The target is an LpdD-like chaperone-like domain-containing protein from Clostridia, and the sequence used here may be just one domain of it.

Target sequence: METDNFWEIKKKLTFTEICVEVRRLGDDYHILVSGGECPHIGCTVLAIPRPSLDGSGKMSSTASVLNVTGHKDEEVCRYLAEKVSAGKKTTVVCTGGIHMDGITKEQIAEIVEAMRIIAGEIVDK

The site includes the target's Asp27, Tyr29, Lys88 and Lys89, a strand running from Pro49 to Pro51, Gly57 and Met59 beside it, and Val123 and Asp124 near the chain's end. The binder is a 114-residue nanobody, numbered sequentially rather than by an antibody scheme.

Starting design: QVQLVETGGGLVQPGGSLRLSCTASGFTFSSRLVTWYRQAPGKQRELVAVIYPRRDETQYTDSVRGRFTISRDNTKNMVYLQMNSLKPEDTAVYYCNVSNNNSWGQGTQVTVSS

Backbone model:
């Protein structure tokens, strides 16, 4: 069920479907990512907004990462947490992961593009 | 939607001071991250200062650190930007904003000119 404080974004790829569930907790966001063959929690990332240190005049974020499994889950959860935290200027927790045995470079590129699109949809909402 | 109103801009000589105010309808600043941005003619809007919820930690861009101070008055539901030692480079329209808000107010013009 979708509400102002809870919604889903689904993206169908050539080899799996990614589901991103977004929940507001006051001003903050909890994001759950799932997809691939064996959905599970592989990573938890906390992101907090901070001014960028590169002089660009943009808001960025700083992440703390707790890994349960491989690096690929971290990259997805970290990306979403960091982008949404910077864009919405609030605290974000992202958990979950996308598990695929034998994933190809082309499949990774699909996931990366989907994460970019999903992050943008959350920030623009 | 949140509506934000910036006030306190004006014309000031280099070295002068101004205090900008940010007011909002429909929410309280105490639970939100509050930002000040500025936009000079022909440039992109750039972050100036941040005040975090609850503990009122603050952060600033390098170009204003030591000269500008962001603060929050929860009893009046107001946020301020105190601008000291103003330079011509500070000339811009100044905007406040809050977390989770994609809309901007009209801003307040600050002009620093001899």
């Amino acid at each position: 069920m979708e509400t102002d404080n809870f919604w889903e974004i689904k993206k169908k790829l050539t080899f799996t479907e990614i589901c991103v569930e977004v929940r507001r907790l006051g001003d903050d966001y909890h994001i759950l990512v799932s997809g691939g063959e064996c959905p599970h929690i592989g990573c938890t990332v906390l992101a907090i907004p901070r001014p960028s240190l590169d002089g660009s005049g943009k808001m960025s974020s700083t992440a703390s990462v707790l890994n349960v499994t491989g690096h690929k889950d971290e990259e997805v959860c970290r990306y979403l947490a960091e982008k949404v935290s910077a864009g919405k200027k609030t605290t974000v927790v992202c958990t979950g992961g996308i598990h695929m045995d034998g994933i190809t470079k082309e499949q990774i590129a699909e996931i990366v593009e989907a994460m970019r699109i999903i992050a943008g949809e959350i920030v623009d909402k | 939607q949140v509506q934000l109103v910036e006030t306190g801009g004006g014309l000031v000589q280099p070295g002068g001071s101004l205090r900008l105010s940010c007011t909002a309808s429909g929410f309280t600043f105490s639970s939100r991250l509050v930002t000040w941005y500025r936009q000079a003619p022909g440039k992109q809007r750039e972050l100036v200062a941040v005040i975090y919820p609850r503990r009122d930690e603050t952060q600033y861009t390098d170009s204003v650190r030591g000269r500008f101070t962001i603060s929050r008055d929860n009893t009046k539901n107001m946020v301020y930007l105190q601008m000291n030692s103003l330079k011509p480079e500070d000339t811009a329209v100044y905007y406040c904003n809050v977390s989770n808000n994609n809309s901007w107010g009209q801003g307040t013009q600050v002009t620093v000119s001899s």

Every structure and every effect on binding described here is a computational judgment about a predicted interface, not a measurement. Each round makes several nanobody substitutions at once in the working design, the best one found so far.

Round 1 changes serine 31 to asparagine and threonine 35 to aspartate in CDR1, and glutamine 59 to methionine in CDR2. Ser31 grazes the target's Asp27, Thr35 grazes its Met59 and Lys89, and Gln59 rests on its Pro51.

The combination is computed to be favorable and becomes the working design. Asp35 forms a salt bridge with the target's Lys89, and the new methionine lies against its Arg50 as well as Pro51. Asn31 remains marginal. The binder's Leu33 gains contact with the target's Met59, while its Tyr37 loses touch with Lys89. Charge pairing and broader nonpolar packing are both plausible causes.

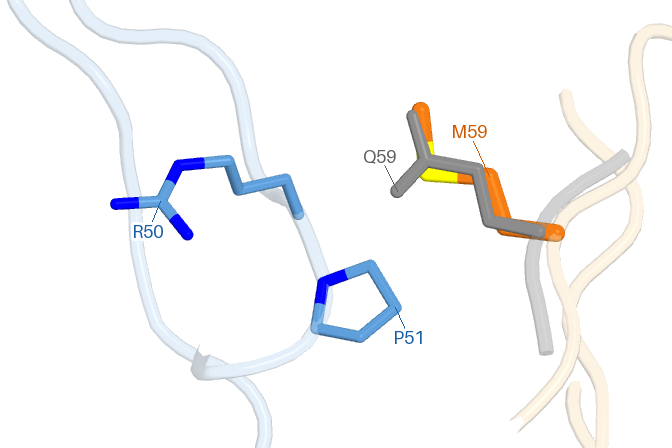
Glutamine 59 to methionine beside the target's Arg50 and Pro51, with the old side chain gray, the new one orange and target residues blue. Here and below, any dashes link polar atoms that lie close in one sampled model; the description keeps to bonds found in a majority of the models.

Round 2 takes asparagine 31 to serine, aspartate 35 to proline and, in CDR3, valine 98 to isoleucine. Asp35 holds the salt bridge to the target's Lys89, which Val98 only brushes, and Asn31 sits at the edge of its Asp27.

Predicted affinity falls sharply, and the model cannot place the nanobody with confidence. With no trustworthy new contacts, any reason is an inference: proline removes the charge and lacks the backbone NH that a strand normally uses.

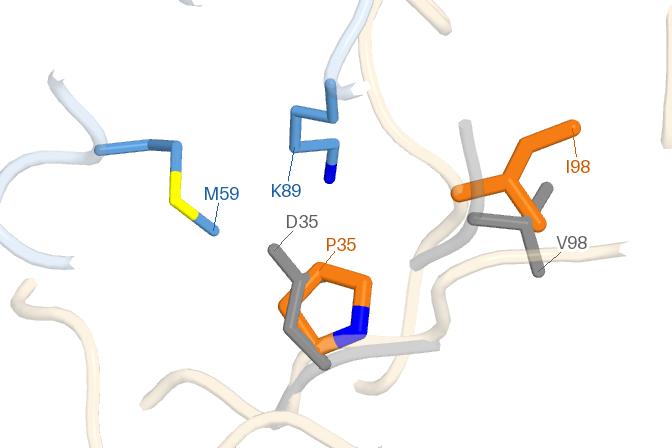
Aspartate 35 to proline and valine 98 to isoleucine, overlaid on the earlier pose near the target's Met59 and Lys89.

In round 3, tyrosine 52 goes to leucine in CDR2, with asparagine 97 to lysine and serine 99 to threonine in CDR3. Tyr52 lies against the target's Pro49 and hydrogen bonds to its backbone. Ser99 hydrogen bonds to the target's Asp27 and touches its Lys89, which Asn97 skims.

This variant is expected to be a much weaker binder and has no reliable pose. Leucine cannot supply tyrosine's hydrogen bond, and the added lysine may repel the target's Lys89.

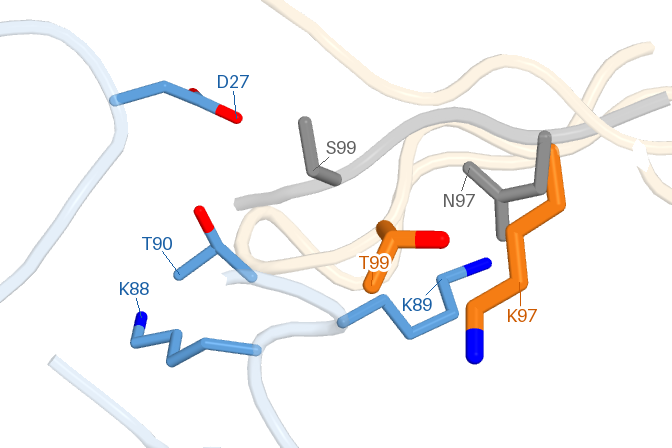
Serine 99 to threonine and asparagine 97 to lysine, overlaid on the earlier pose by the target's Asp27 and Lys89.

Round 4 combines asparagine 31 to phenylalanine, tyrosine 52 to glutamate and valine 98 to threonine. Of the old residues, only Tyr52 makes substantial contact, at the target's Pro49.

The set is computed to be strongly unfavorable, leaving the binding position uncertain. Glutamate offers neither a ring to cover proline nor a donor for a backbone carbonyl, which may explain the loss.

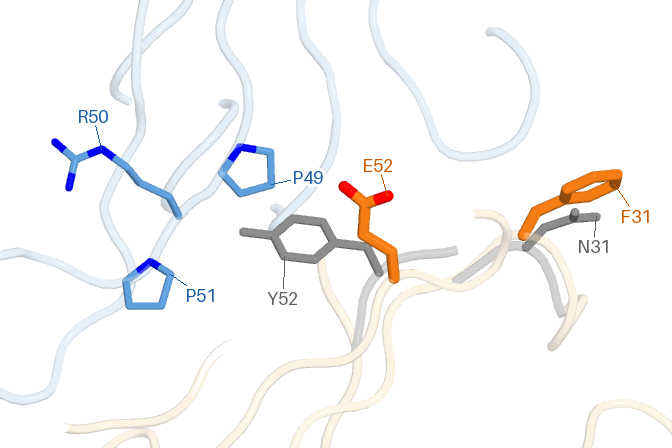
Tyrosine 52 to glutamate and asparagine 31 to phenylalanine, overlaid on the earlier pose with the target's Pro49, Arg50 and Pro51.

Round 5 brings arginine 32 to phenylalanine in CDR1, tyrosine 52 to histidine and serine 99 to asparagine. Arg32 forms a salt bridge with the target's Asp27, Ser99 bonds to the same residue, and Tyr52 covers its Pro49.

Predicted affinity drops steeply, and no dependable complex emerges. Phenylalanine cannot pair with an acid, and histidine, though aromatic, has a shorter reach than tyrosine. Either could contribute.

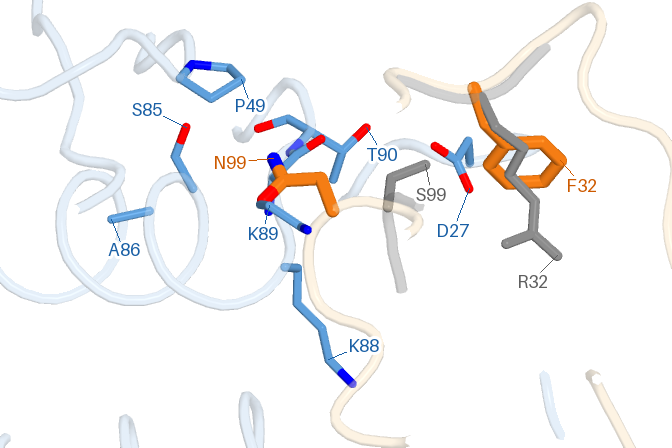
Serine 99 to asparagine and arginine 32 to phenylalanine, overlaid on the earlier pose near the target's Asp27, Pro49 and Lys89.

Round 6 changes aspartate 35 to arginine, tyrosine 52 to glutamine and serine 99 to histidine. Asp35 and Ser99 both meet the target's Lys89, Ser99 also bonds to its Asp27, and Tyr52 holds its Pro49.

A far weaker binder is expected, with no settled pose. Arginine would turn the attraction to the target's lysine into repulsion, and histidine may be too large for serine's place.

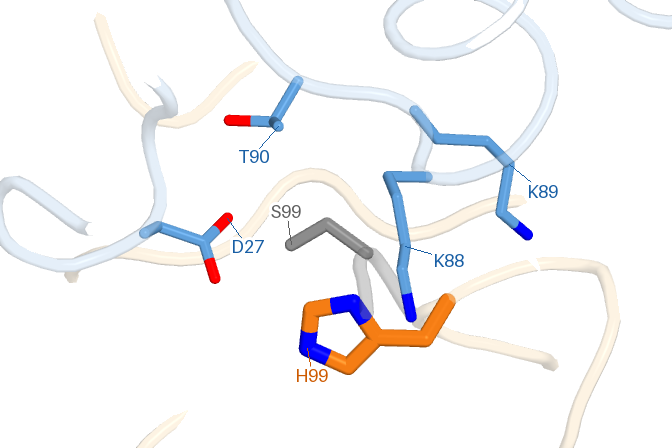
Serine 99 to histidine, overlaid on the earlier pose among the target's Asp27, Lys88, Lys89 and Thr90.

Round 7 makes asparagine 31 to arginine, aspartate 35 to threonine and methionine 59 to asparagine. The outgoing residues respectively graze the target's Asp27, pair with its Lys89 and lie across its Arg50 and Pro51.

Predicted affinity falls, so the working design stands. Arg31 gains no salt bridge with the target's Asp27, Thr35 only skims Lys89, and Asn59 reaches Pro51 alone. The binder's Tyr37 returns to Lys89, and its Leu33 leaves the target's Met59. The contacts gained in round 1 are undone, which probably accounts for the decline.

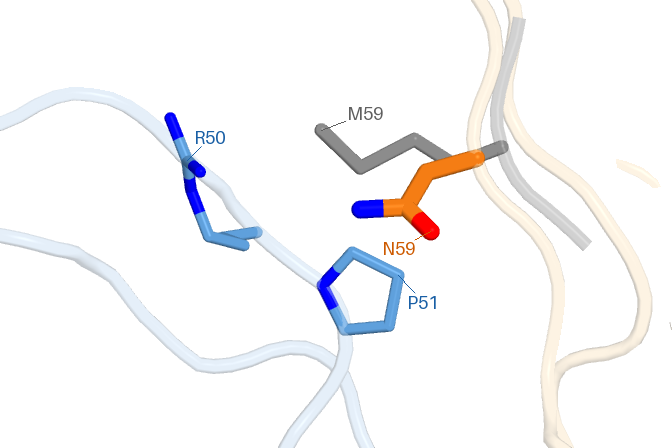
Methionine 59 to asparagine beside the target's Arg50 and Pro51.

Round 8 introduces leucine 33 to phenylalanine in CDR1, valine 50 to leucine in CDR2 and asparagine 102 to serine in CDR3. Leu33 sits among the target's Pro49, Met59 and Lys89, and Val50 also touches that methionine. Asn102 hydrogen bonds to the backbone of the target's Val123 and Asp124.

These substitutions are computed to be highly unfavorable, and the pose becomes unreliable. Enlarging two side chains that meet the same methionine may disturb a close fit.

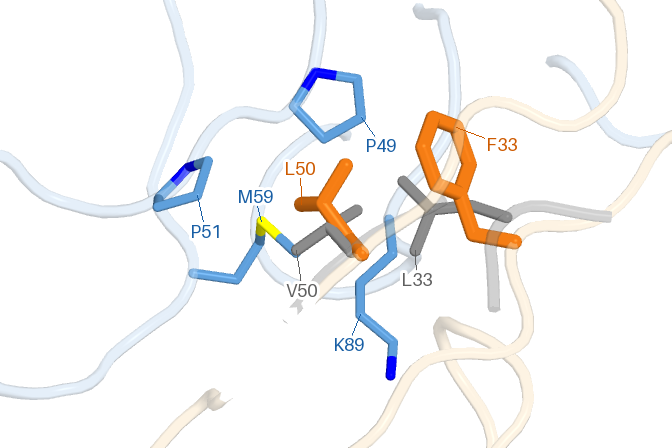
Leucine 33 to phenylalanine and valine 50 to leucine, overlaid on the earlier pose by the target's Pro49, Pro51, Met59 and Lys89.

Round 9 has asparagine 31 to tyrosine, valine 50 to proline and serine 99 to arginine. Asn31 contributes little contact, Val50 leans on the target's Met59, and Ser99 sits between its Asp27 and Lys89.

Predicted binding weakens greatly, with no convincing placement. Proline may distort the binder's strand, while arginine brings bulk and positive charge next to the target's lysine.

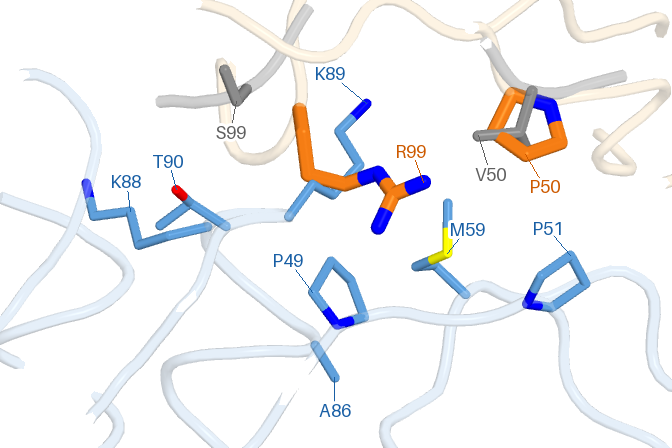
Serine 99 to arginine and valine 50 to proline, overlaid on the earlier pose near the target's Pro51, Met59 and Lys89.

Round 10 changes leucine 33 to valine, valine 50 to isoleucine and asparagine 102 to serine. The first two positions share the target's Met59, and Asn102 bonds to its backbone at Val123 and Asp124.

The variant is expected to bind much more weakly and cannot be confidently positioned. Together with round 8, this suggests that positions 33 and 50 need the right shape as well as nonpolar character, although both rounds also carry Ser102.

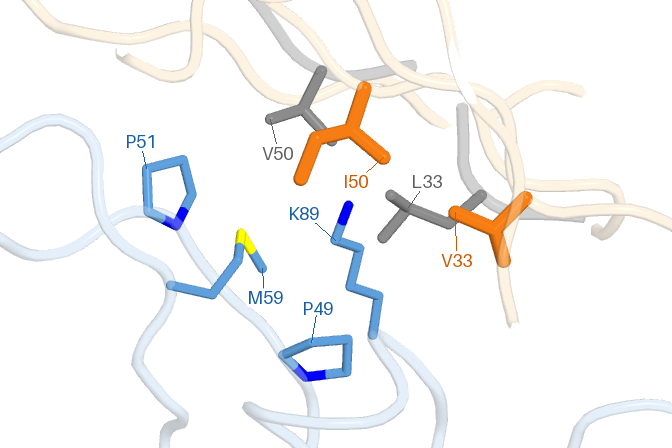
Leucine 33 to valine and valine 50 to isoleucine with the target's Pro49, Pro51, Met59 and Lys89.

Round 11 joins asparagine 31 to threonine, leucine 33 to serine and tyrosine 52 to lysine. Asn31 is peripheral, while Leu33 and Tyr52 both press on the target's Pro49.

The computed effect is severely unfavorable, and the pose is in doubt. A small polar residue and a flexible charged one would probably cover that proline poorly.

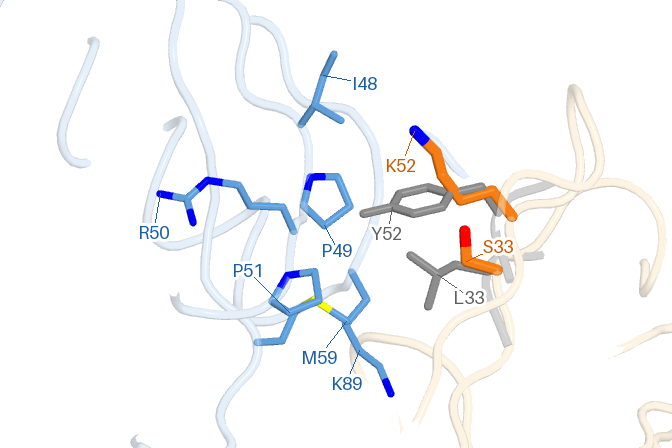
Tyrosine 52 to lysine and leucine 33 to serine, overlaid on the earlier pose around the target's Pro49, Arg50 and Met59.

Round 12 makes arginine 32 to lysine, aspartate 35 to glutamate and valine 98 to glutamine. Arg32 and Asp35 form salt bridges with the target's Asp27 and Lys89 respectively, and Val98 hardly reaches the latter.

Predicted affinity plunges, and no credible pose remains. Both charges are preserved, so charge alone does not explain this. The salt bridges may need exact geometry, or glutamine may unsettle CDR3.

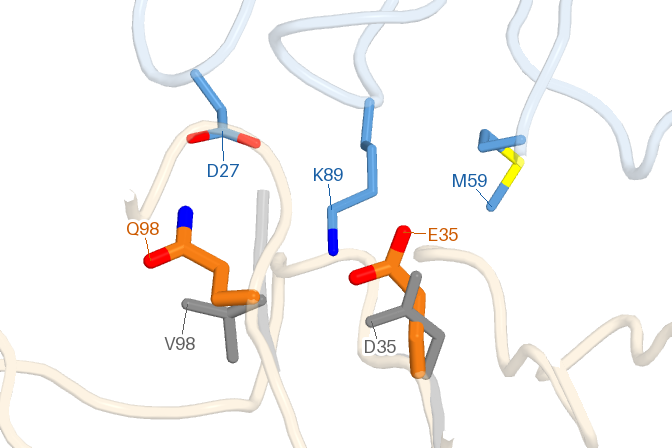
Aspartate 35 to glutamate and valine 98 to glutamine, overlaid on the earlier pose near the target's Asp27, Met59 and Lys89.

Round 13 takes tyrosine 52 to methionine, methionine 59 to tryptophan and, in CDR3, asparagine 100 to leucine. The first two residues line the target's Pro49 to Pro51 stretch. Asn100 hydrogen bonds to its Asp27 and Tyr29, and pairs backbone to backbone with its Lys88.

A much weaker binder is expected, and its placement is unresolved. Leucine resembles asparagine in size but its side chain cannot hydrogen bond, a likely cost alongside the loss of tyrosine.

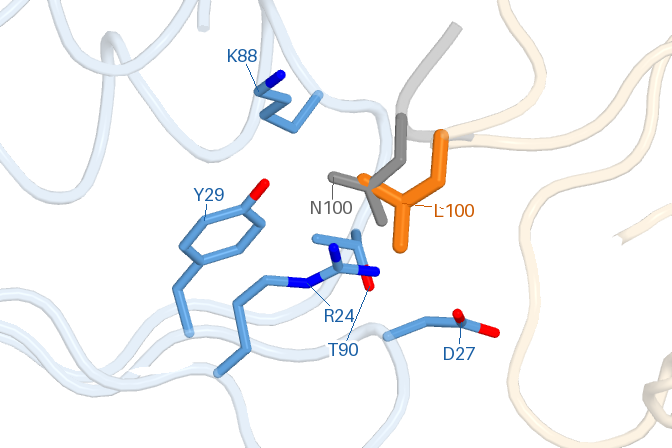
Asparagine 100 to leucine among the target's Arg24, Asp27, Tyr29 and Lys88.

Round 14 changes methionine 59 to phenylalanine, asparagine 101 to serine and asparagine 102 to leucine. The methionine touches the target's Arg50 and Pro51, Asn101 has no lasting contact, and Asn102 bonds to the backbone of the target's Val123 and Asp124.

Predicted affinity rises, and this becomes the working design. Phe59 rests on the target's Pro51, Ser101 makes no steady contact, and Leu102 trades hydrogen bonds for packing against its Asp124. The target's Arg50 now gains a hydrogen bond with the binder's Tyr52 and a salt bridge with its Glu57. Aromatic rings suit proline, and phenylalanine may leave Arg50 free for these partners, but no substitution can be credited alone.

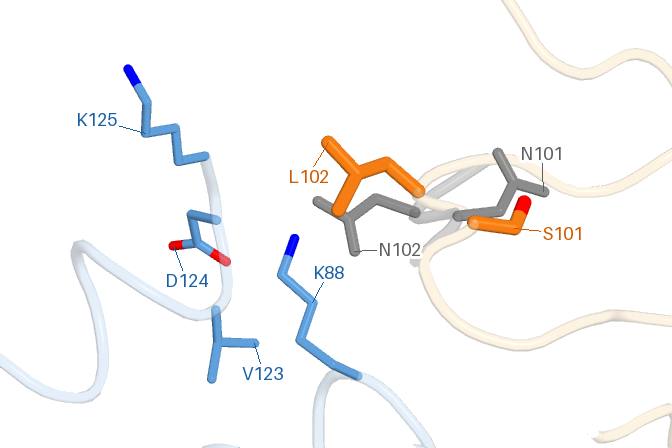
Asparagine 102 to leucine and asparagine 101 to serine near the target's Lys88, Val123, Asp124 and Lys125.

Round 15 applies aspartate 35 to asparagine, tyrosine 52 to tryptophan and asparagine 97 to aspartate. Asp35 pairs with the target's Lys89, which Asn97 brushes, and Tyr52 now engages both its Pro49 and Arg50.

The trio is computed to be very unfavorable, without a trustworthy pose. An acid at position 97 may not substitute for one at 35, and tryptophan lacks tyrosine's hydroxyl.

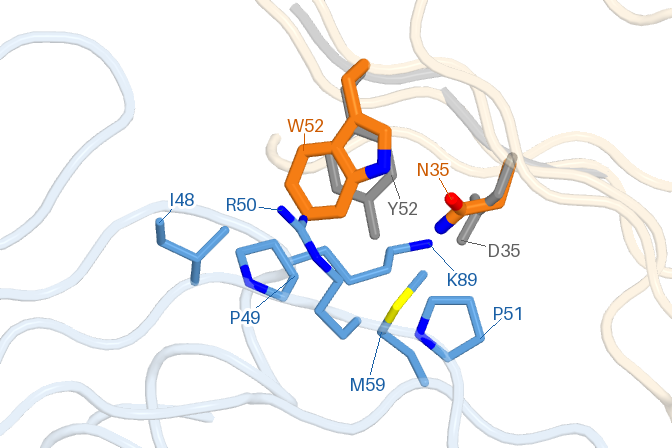
Tyrosine 52 to tryptophan and aspartate 35 to asparagine, overlaid on the earlier pose by the target's Pro49, Arg50 and Lys89.

Round 16 makes aspartate 35 to threonine, phenylalanine 59 to asparagine and leucine 102 to asparagine. The old residues contact the target's Lys89, Pro51 and Asp124, in that order.

Predicted affinity falls a long way. Asn102 recovers its hydrogen bonds to the target's backbone, and Asn59 still touches Pro51. The binder's Glu46 and Val50 pick up the target's Gly57 and Pro51. However, the salt bridge to Lys89, both polar links to Arg50 and Leu33's contact with the target's Met59 disappear, and these losses seem to outweigh the gains.

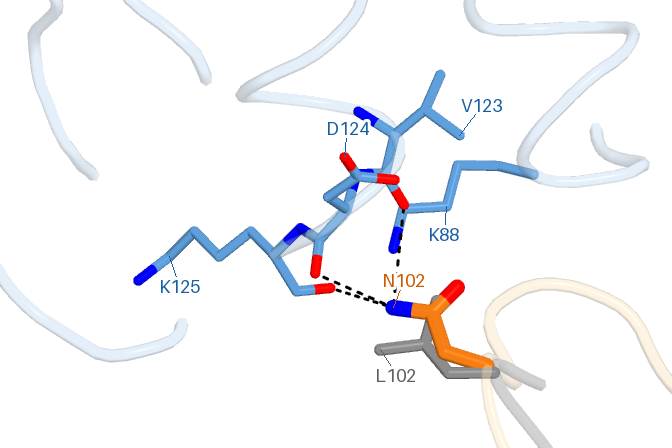
Leucine 102 to asparagine near the target's Lys88, Val123, Asp124 and Lys125.

Round 17 changes tyrosine 52 to aspartate, phenylalanine 59 to asparagine and asparagine 100 to arginine. The two rings cover the target's Pro49 to Pro51, while Asn100 ties together its Asp27, Tyr29 and Lys88.

This variant is expected to be a far weaker binder, with no clear pose. Losing both rings probably costs packing, and arginine seems too long to reproduce asparagine's hydrogen bonds.

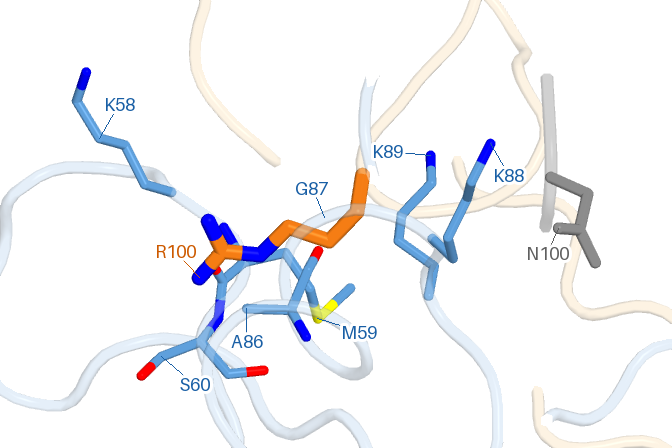
Asparagine 100 to arginine, overlaid on the earlier pose near the target's Met59, Lys88 and Lys89.

The best design overall is the one from round 14, carrying Asn31, Asp35, Phe59, Ser101 and Leu102. Its interface is confidently predicted, and it is expected to bind more strongly than the starting design.

Final design: QVQLVETGGGLVQPGGSLRLSCTASGFTFSNRLVDWYRQAPGKQRELVAVIYPRRDETFYTDSVRGRFTISRDNTKNMVYLQMNSLKPEDTAVYYCNVSNSLSWGQGTQVTVSS

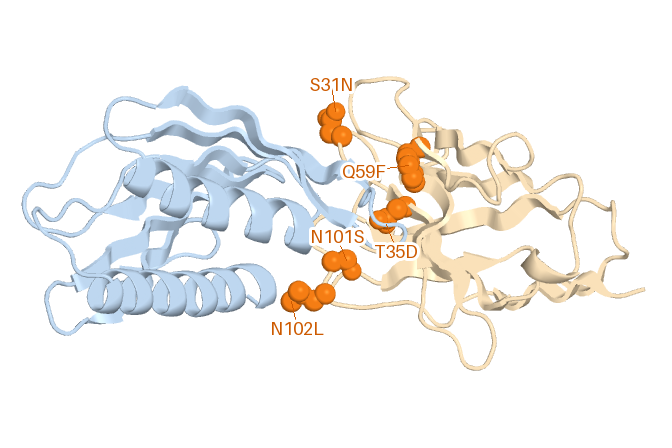
The whole final complex, with the target pale blue, the binder pale orange and side chains that differ from the start as orange spheres.

For this target, the predictions favor a binder that meets three charges: Arg32 against the target's Asp27, Asp35 against its Lys89 and Glu57 against its Arg50. They favor a small hydroxyl at binder position 99 and asparagine at 100, hydrogen bonding around the target's Asp27 and Tyr29. The binder's Leu33, Val50 and framework Leu47 supply close nonpolar packing around the target's Met59, and Leu47 adds a backbone hydrogen bond to its Gly57. Along the target's Pro49 to Pro51, the preferred pair is tyrosine at 52 and phenylalanine at 59. Leucine can serve at 102, while positions 31 and 101 make little contact.

The predictions argue against replacing the binder's Tyr52, removing or reversing the charge at 35, enlarging 99, putting asparagine at 59 or reshaping 33 and 50. Since no substitution was made alone, these preferences are inferences from combinations.